# Editing a nanobody against a DNA methyltransferase

The target is methylated-DNA--[protein]-cysteine S-methyltransferase from Methanocella sp. CWC-04.

Target sequence: MVLELEGDVIKKLSFQSEKPNIRRTSSEVVKDLEEYFDTGKIDMSKYRTDLSGLTEFEKRVLKATSDIPPGKTMAYSEVAKAAGNPGAARAVGNVLAKNPFPVIIPCHRVVAKNSIGGFTGDINVKIALLKLEGAIKQ

Starting nanobody, numbered sequentially along its chain: QVQLQESGGGLVQAGGSLRLSCAASGTTFSLLYAGWYRQAPGKERELVAGILSNGITNYADSVKSRFTISRDNAKNTVYLQMNSLKPEDTAVYYCAALTVDNLNGPYWGQGTQVTVSS

A model of the two together, with the target as the first chain:
Amino acid sequence: MVLELEGDVIKKLSFQSEKPNIRRTSSEVVKDLEEYFDTGKIDMSKYRTDLSGLTEFEKRVLKATSDIPPGKTMAYSEVAKAAGNPGAARAVGNVLAKNPFPVIIPCHRVVAKNSIGGFTGDINVKIALLKLEGAIKQ
Amino acid sequence: QVQLQESGGGLVQAGGSLRLSCAASGTTFSLLYAGWYRQAPGKERELVAGILSNGITNYADSVKSRFTISRDNAKNTVYLQMNSLKPEDTAVYYCAALTVDNLNGPYWGQGTQVTVSS
């Protein structure tokens, strides 16, 4: 598993190392992730992510999701509207289920109107992250 | 690679106690999230307790006040103290953890059997 960076752009989190000319070098992203899990207050939106290979709609969904600050949430329908496709809430859910950069692109902050909604990984991790940020009660 | 090693399972009479341990090896990264999950025969795996690196905890309703999750960050180890055990607590218990290099995770242990006899 390798966190791959090129300058300030996060290229990939993968089970197998890719062997481009890019080396894993950044302690800054690691420190911020560790502080995020400690405080719930680090805004990871300052990091750009490599979304090449995604459709324009998928990019708009992930960008709209990245704009949700710590401690706040958006409904799937609100993300769909922000992504330019009102009424595409189910499609937003499909995009977020395949989020290549969880936590950094905060898909855990997108919720259903009356529930936590889904999550790419473990729903219990989503609940923990929302509690960490103060978005739901501890 | 990261490996999670559970220990402390076994057979115990109802009302008794066990302490499970989960040690992480193969990484220098801290455990950002760790959890204990369990799976009884014929049931789906369910959360028992979770803990963040800063100590924030989460418990299943069925185990609140009886079980306590804790962690030792220096040893990359997570514990589950199980008191007032009931036959319903019989299951395989799994440790799960996230590290900074696997946010899509978690990593999973192989499990340890807990059997509570009446």

Nothing here was measured: every structure and outcome is a computed prediction.

## Step 1: S53R and N102I

The binder's S53, in CDR2, only grazes target F37 and D38, while its N102, in CDR3, rests on target M1. What do an arginine and an isoleucine do here?

The modelled interface holds level, and neither edit is kept. R53 forms salt bridges with target E34 and D38 and a hydrogen bond to the E34 backbone, and I102 settles on target V103. Meanwhile, binder I56 and L103 lose their contacts with target L132 and V103, respectively. The gains and losses may cancel.

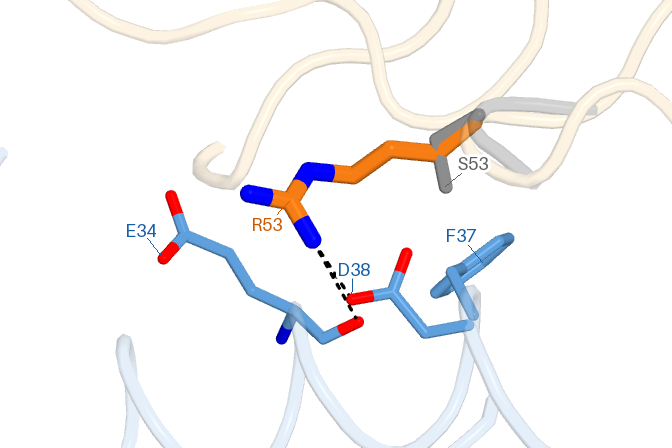
S53R beside target E34, F37 and D38, with the old side chain gray, the new one orange and target residues blue. In every panel, a dashed line is a polar contact in that particular model; the text follows the consensus of the predictions, so the two can differ.

## Step 2: S53L

Binder S53 again, with its faint touch on the target helix bearing F37 and D38. How does leucine fare?

By the model, the design is about as likely to bind as before, so the parent sequence stands. L53 lies against target E34 and F37, and binder S30 gains a hydrogen bond to E34. The contacts do not explain why this brings no benefit.

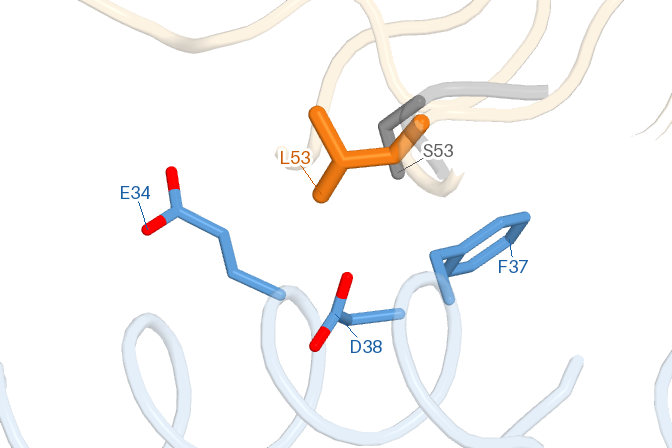
S53L with target E34, F37 and D38.

## Step 3: N54G and N104H

In CDR2, binder N54 leans on target D38 and hydrogen bonds to its backbone. In CDR3, N104 touches target P102. What happens when one becomes glycine and the other histidine?

The modelled interface improves, and both edits enter the parent sequence. G54 only brushes target F37 and D38, but H104 hydrogen bonds to the backbone of target N99 and sits against P100 and P102. Histidine offers a flat ring for the prolines along with a polar nitrogen, while glycine may let CDR2 bend more easily. Either edit could be responsible.

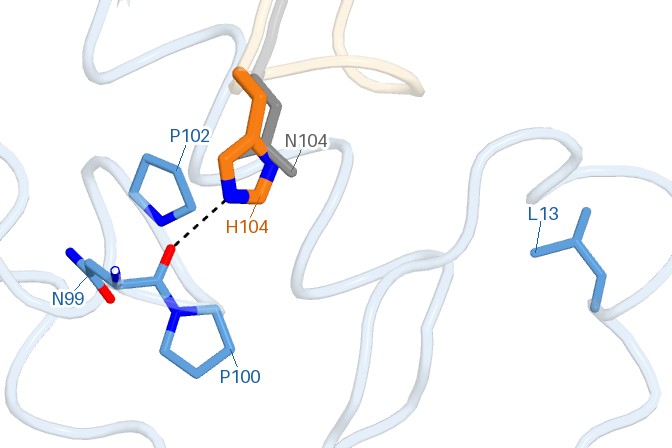
N104H with target L13, N99, P100 and P102.

## Step 4: D101L

Binder D101, in CDR3, makes only glancing contact with target V9. Does exchanging its charge for a hydrophobic side chain matter?

The modelled interface is essentially unchanged, and the edit is dropped. L101 reaches target M1, and binder L98 trades target F37 for V125. A contact with the probably mobile end of the target chain may be worth little.

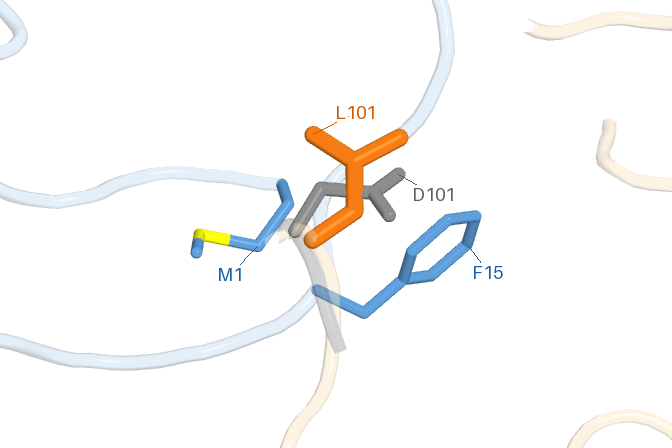
D101L with target M1 and F15, the old binder laid onto the new pose.

## Step 5: L52F and H104Y

Binder L52, in CDR2, sits against target A128 and L132, and H104 lies on P100 and P102 while bonding to the N99 backbone. What comes of a larger aromatic side chain at each?

The design is less likely to bind, by the model, and both edits are discarded. F52 adds target F37. Y104 keeps the N99 bond and reaches F119, T120 and G121, but leaves P100. The pose shifts, and although some contacts form elsewhere, binder Y33 and I56 come away from target V125 and L132. Extra bulk at either position may be displacing the nanobody.

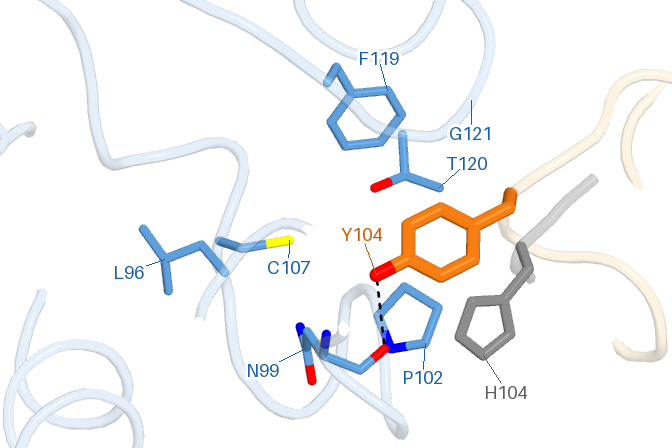
H104Y with target N99, P102, F119, T120 and G121.

## Step 6: S30K and S53L

Binder S30, in CDR1, hardly reaches target E34. In the current parent sequence, S53 hydrogen bonds to target D38 and the F37 backbone. What is the effect of lysine at 30 with leucine at 53?

This time the modelled interface improves, and both edits are carried forward. K30 forms a salt bridge with target E34, and L53 covers E34 and F37, giving up the serine's hydrogen bonds. A positive charge and a hydrophobic side chain plausibly suit a helix where acids flank a phenylalanine. S53L was neutral in step 2, but on a different parent sequence, so the lysine cannot take sole credit.

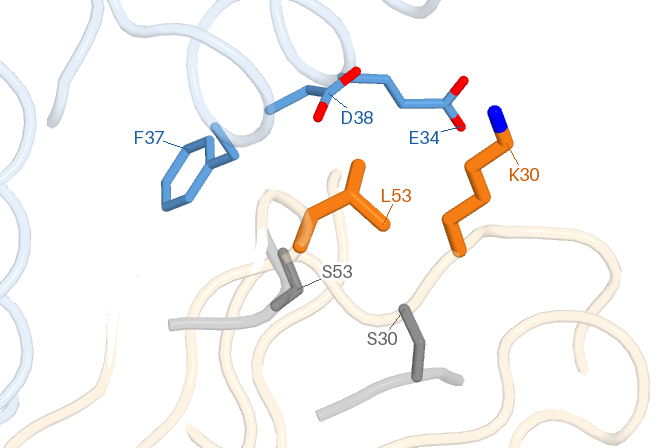
S53L and S30K with target E34, F37 and D38.

## Step 7: N58L

Binder N58, in CDR2, now skims N124, I127, A128 and K131 on a second target helix. How does a nonpolar residue of similar size compare?

Binding becomes more likely, by the model, and N58L joins the parent sequence. L58 fits closely against those same residues, and binder L52 picks up target L129. Isoleucine, alanine and the carbon stem of lysine make a largely nonpolar surface, which probably suits leucine better than an amide.

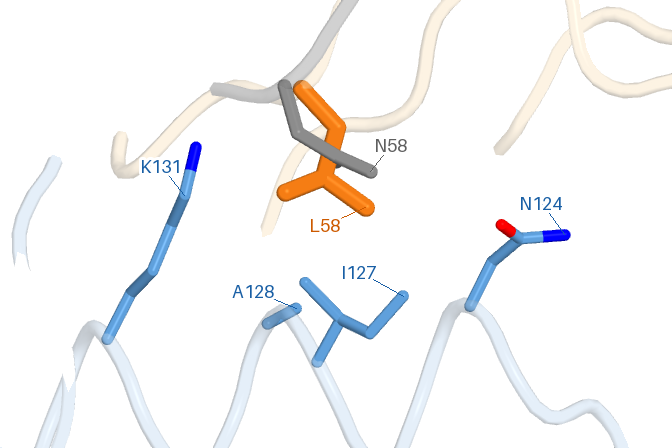
N58L with target N124, I127, A128 and K131.

## Step 8: Y107H

Binder Y107, in CDR3, rests on target F15. What follows when its ring is swapped for histidine's?

The modelled interface neither gains nor loses appreciably, and tyrosine stays. H107 has no lasting contact with the target, which suggests that the F15 contact contributes little.

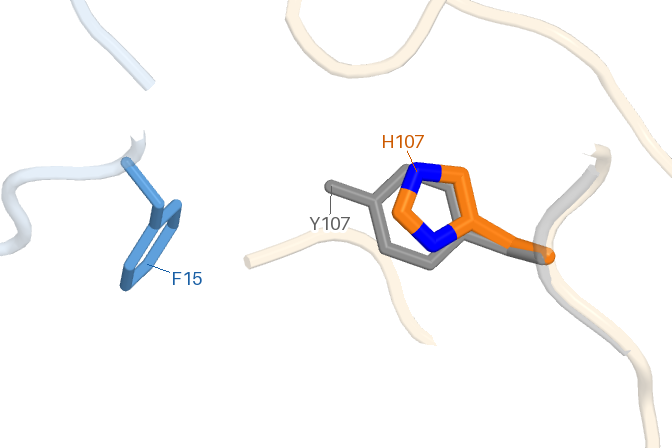
Y107H with target F15.

## Step 9: L32G

In CDR1, binder L32 lies against target E34 and F37. What does removing the side chain do?

The modelled interface deteriorates, so the parent sequence keeps its leucine. G32 scarcely touches F37. Binder V100 moves from target V30 toward E34 and F37, and H104 loses its bond to the target's N99 backbone. The leucine seems both to cover F37 and to help hold CDR3 in place.

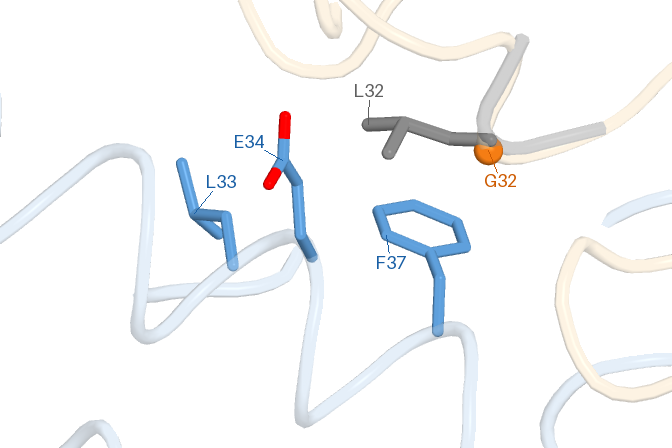
L32G with target L33, E34 and F37.

## Step 10: L32G and D101E

Binder L32, the neighbor of target E34 and F37, again becomes glycine, while D101, loosely near target M1, V2 and S14, grows into glutamate. How does the pair perform?

By the model, this design is less likely to bind than the parent sequence, and it is set aside. G32 again only grazes F37, and E101 stays loose near target M1, S14 and F15. Binder K30 swaps its salt bridge with E34 for a hydrogen bond from its own backbone. Given step 9, the missing leucine is the likely cause.

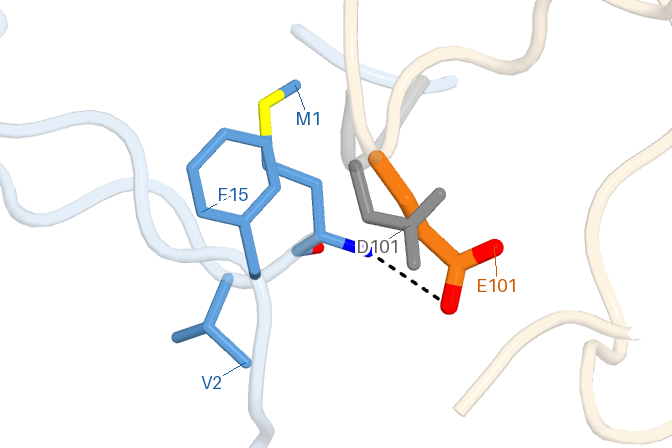
D101E with target M1, V2 and F15.

## Step 11: H104L and P106L

Binder H104 bonds to the target's N99 backbone and touches P100, P102 and T120. Nearby in CDR3, P106 just brushes target D122. What if both become leucine?

The modelled interface comes out about even, and neither edit is retained. L104 keeps only P102, while L106 presses on D122. The new contact may offset the losses, or the histidine's hydrogen bond may matter less than it appears to.

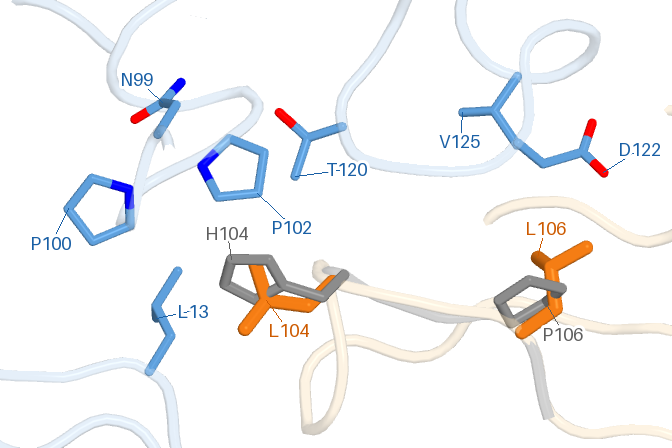
H104L and P106L with target N99, P100, P102, T120 and D122.

## Step 12: L58M and L103P

Binder L58 spans target N124, I127, A128 and K131, and L103, in CDR3, sits on target L33 and F37. How do methionine and proline serve in their places?

The modelled interface deteriorates sharply, and the parent sequence is left as it was. M58 holds only N124 and A128, P103 touches target M1 and P102 instead of the helix, and binder L52 loses target L129. Hydrophobic contact thins on both helices, and proline may also reshape CDR3. The damage cannot be divided between the edits.

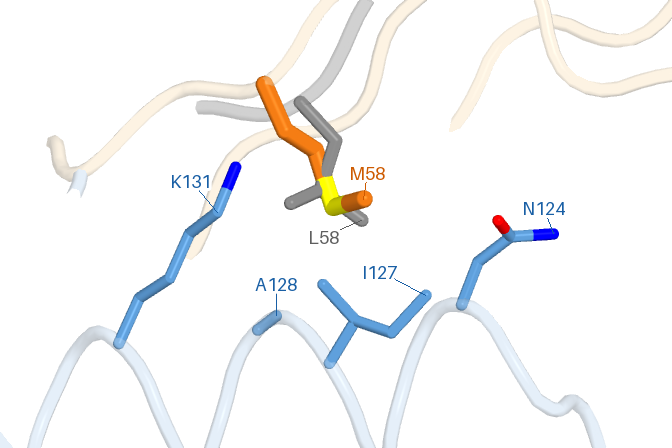
L58M with target N124, I127, A128 and K131.

## Step 13: L32R

Binder L32 touches both the acidic E34 and the aromatic F37 of the target. How does a positively charged arginine do there?

The design is far less likely to bind, by the model, and the edit is rejected. R32 touches F37 but forms no salt bridge with E34. Binder K30 loses its own bridge to E34, L53 leaves target D38, and H104 loses the N99 bond. Together with the glycine result, this suggests that the site needs compact hydrophobic filling.

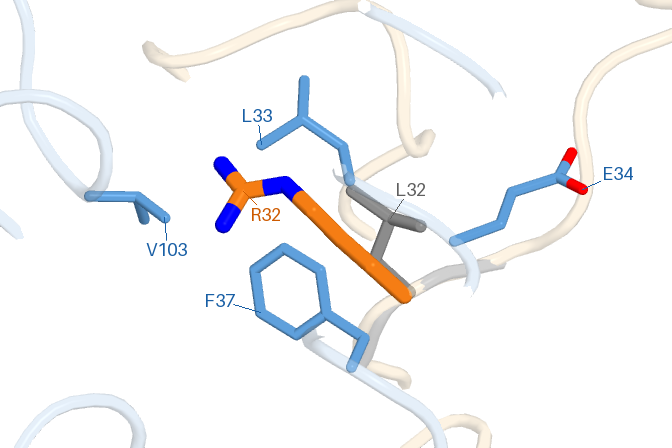
L32R with target L33, E34, F37 and V103.

## Step 14: I56V

Binder I56, in CDR2, lies against target K131 and L132. Does trimming it by one carbon make a difference?

There is no real change in the modelled interface, and isoleucine remains. V56 touches the same residues, so the extra carbon appears dispensable.

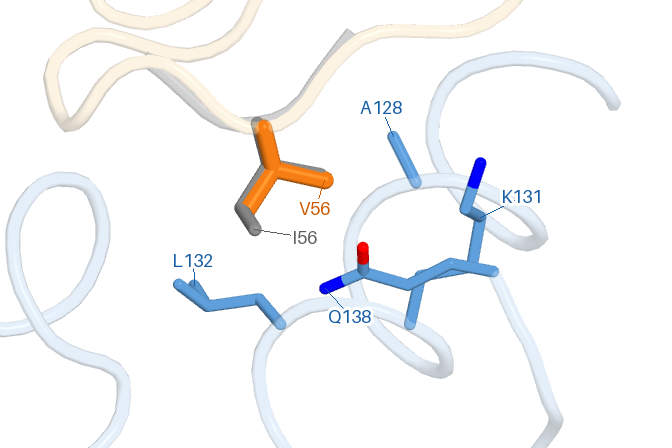
I56V with target A128, K131, L132 and Q138.

## Step 15: L58E and G105A

Binder L58 covers target N124, I127, A128 and the positively charged K131, while G105, in CDR3, lightly touches target G121. What do glutamate and alanine bring?

The modelled interface deteriorates, and both edits are dropped. E58 only skims the helix, with no salt bridge to K131, and A105 has no steady partner. Binder K30 also loses its salt bridge, and H104 leaves target P100. A poor match between glutamate and this nonpolar patch would agree with step 7, though alanine may contribute.

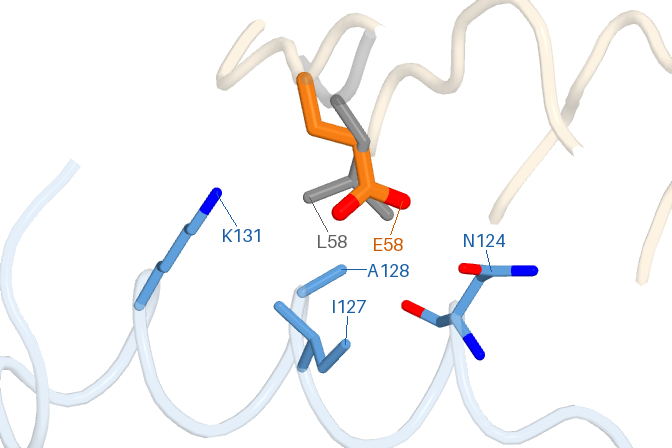
L58E with target N124, I127, A128 and K131.

## Step 16: L58F and L98N

Binder L58 sits on target N124, I127, A128 and K131, and L98, in CDR3, links target F37 and V125. What results from an aromatic ring at the first and an amide at the second?

By the model, binding becomes much less likely, and neither edit survives. F58 retains only N124 and A128, N98 hardly reaches V125, and binder L52 loses target L129. The ring may fit less well than leucine, and asparagine puts a polar group between hydrophobic residues. Either could account for the decline.

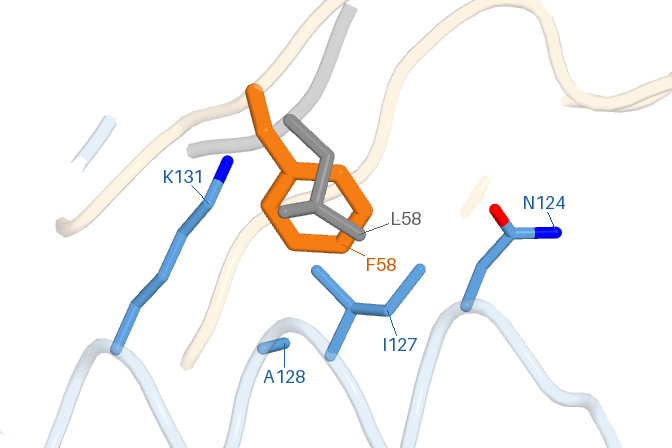
L58F with target N124, I127, A128 and K131.

## Step 17: L32Y and L52D

Binder L32 meets target E34 and F37, while L52 nestles among target F37, A128, L129 and L132. How does the complex respond to tyrosine at 32 and aspartate at 52?

The modelled interface deteriorates severely, and the parent sequence stands. The prediction finds no reliable placement for the nanobody, so there are no new contacts to read. Burying a charge among hydrophobic residues is usually costly, but tyrosine could also crowd position 32.

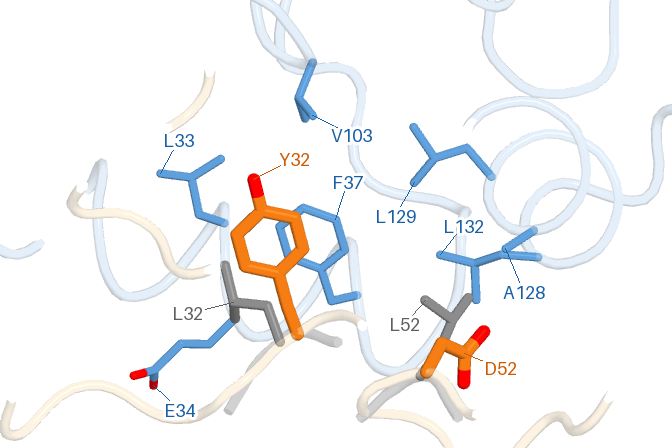
L52D and L32Y with target E34, F37, A128, L129 and L132.

## Step 18: L52F

Binder L52 touches F37 on one target helix and A128, L129 and L132 on the other. What does phenylalanine do here on its own?

The design is less likely to bind, by the model, so leucine stays. F52 keeps F37, A128 and L132 but misses L129, and the pose shifts. Binder Y33 slides from target V125 to A128, binder F29 moves from target V30 to F15, and the framework's Y37 loses its hydrogen bond to target D122. The shift echoes step 5 and suggests that the ring is too bulky for this space.

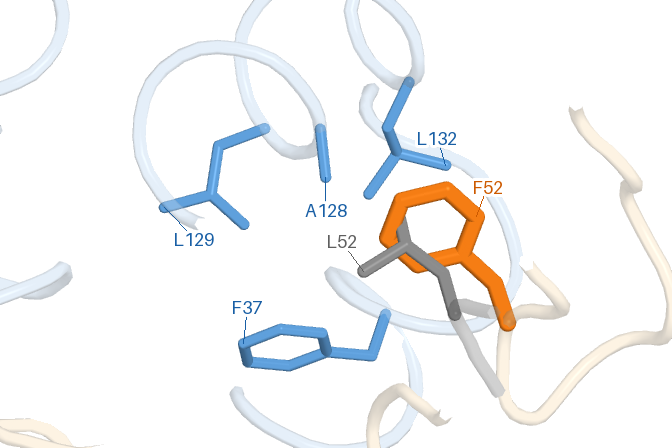
L52F with target F37, A128, L129 and L132.

## The final design

The best design is the parent sequence reached in step 7, carrying S30K, S53L, N54G, N58L and N104H. Its interface is confidently predicted, and by the model it is far more likely to bind than the starting nanobody.

Final sequence: QVQLQESGGGLVQAGGSLRLSCAASGTTFKLLYAGWYRQAPGKERELVAGILLGGITLYADSVKSRFTISRDNAKNTVYLQMNSLKPEDTAVYYCAALTVDNLHGPYWGQGTQVTVSS

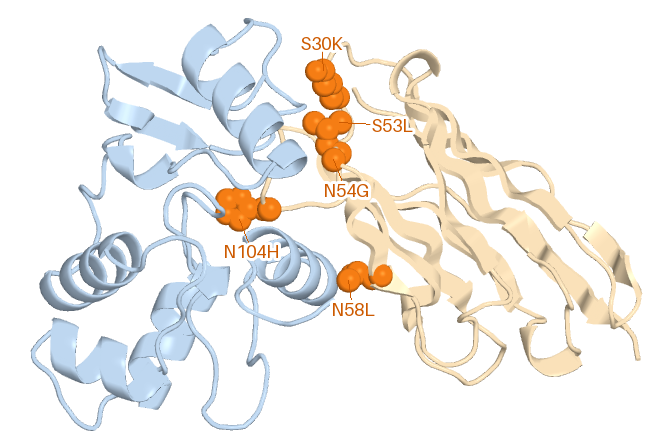
The whole final complex, with the target pale blue, the binder pale orange and the side chains that differ from the start as orange spheres.

## What the predictions favor

The predictions favor leucine-sized hydrophobic side chains against two target helices, one bearing L33, E34 and F37 and the other running from N124 to L132. The clearest evidence is for binder L32 on target F37, L52 between the helices, and L58 beside target I127 and A128. Binder L98 and L103 also touch F37 and probably matter, though each was changed only alongside another edit.

Around this core, the favored design has K30 paired with target E34, L53 and G54 beside target F37, and H104 at the target's N99 to P102 loop. These arrived in pairs, so their individual worth is uncertain. Binder positions 101 and 107 look tolerant, and position 56 accepts valine.

The edits to avoid are glycine or arginine at binder position 32 and phenylalanine at 52. Paired edits also argue against a negative charge at 52 or 58, other replacements for L58, an amide at 98 and proline at 103. A nearby opposite charge on the target is not enough to justify giving up a well-fitted leucine.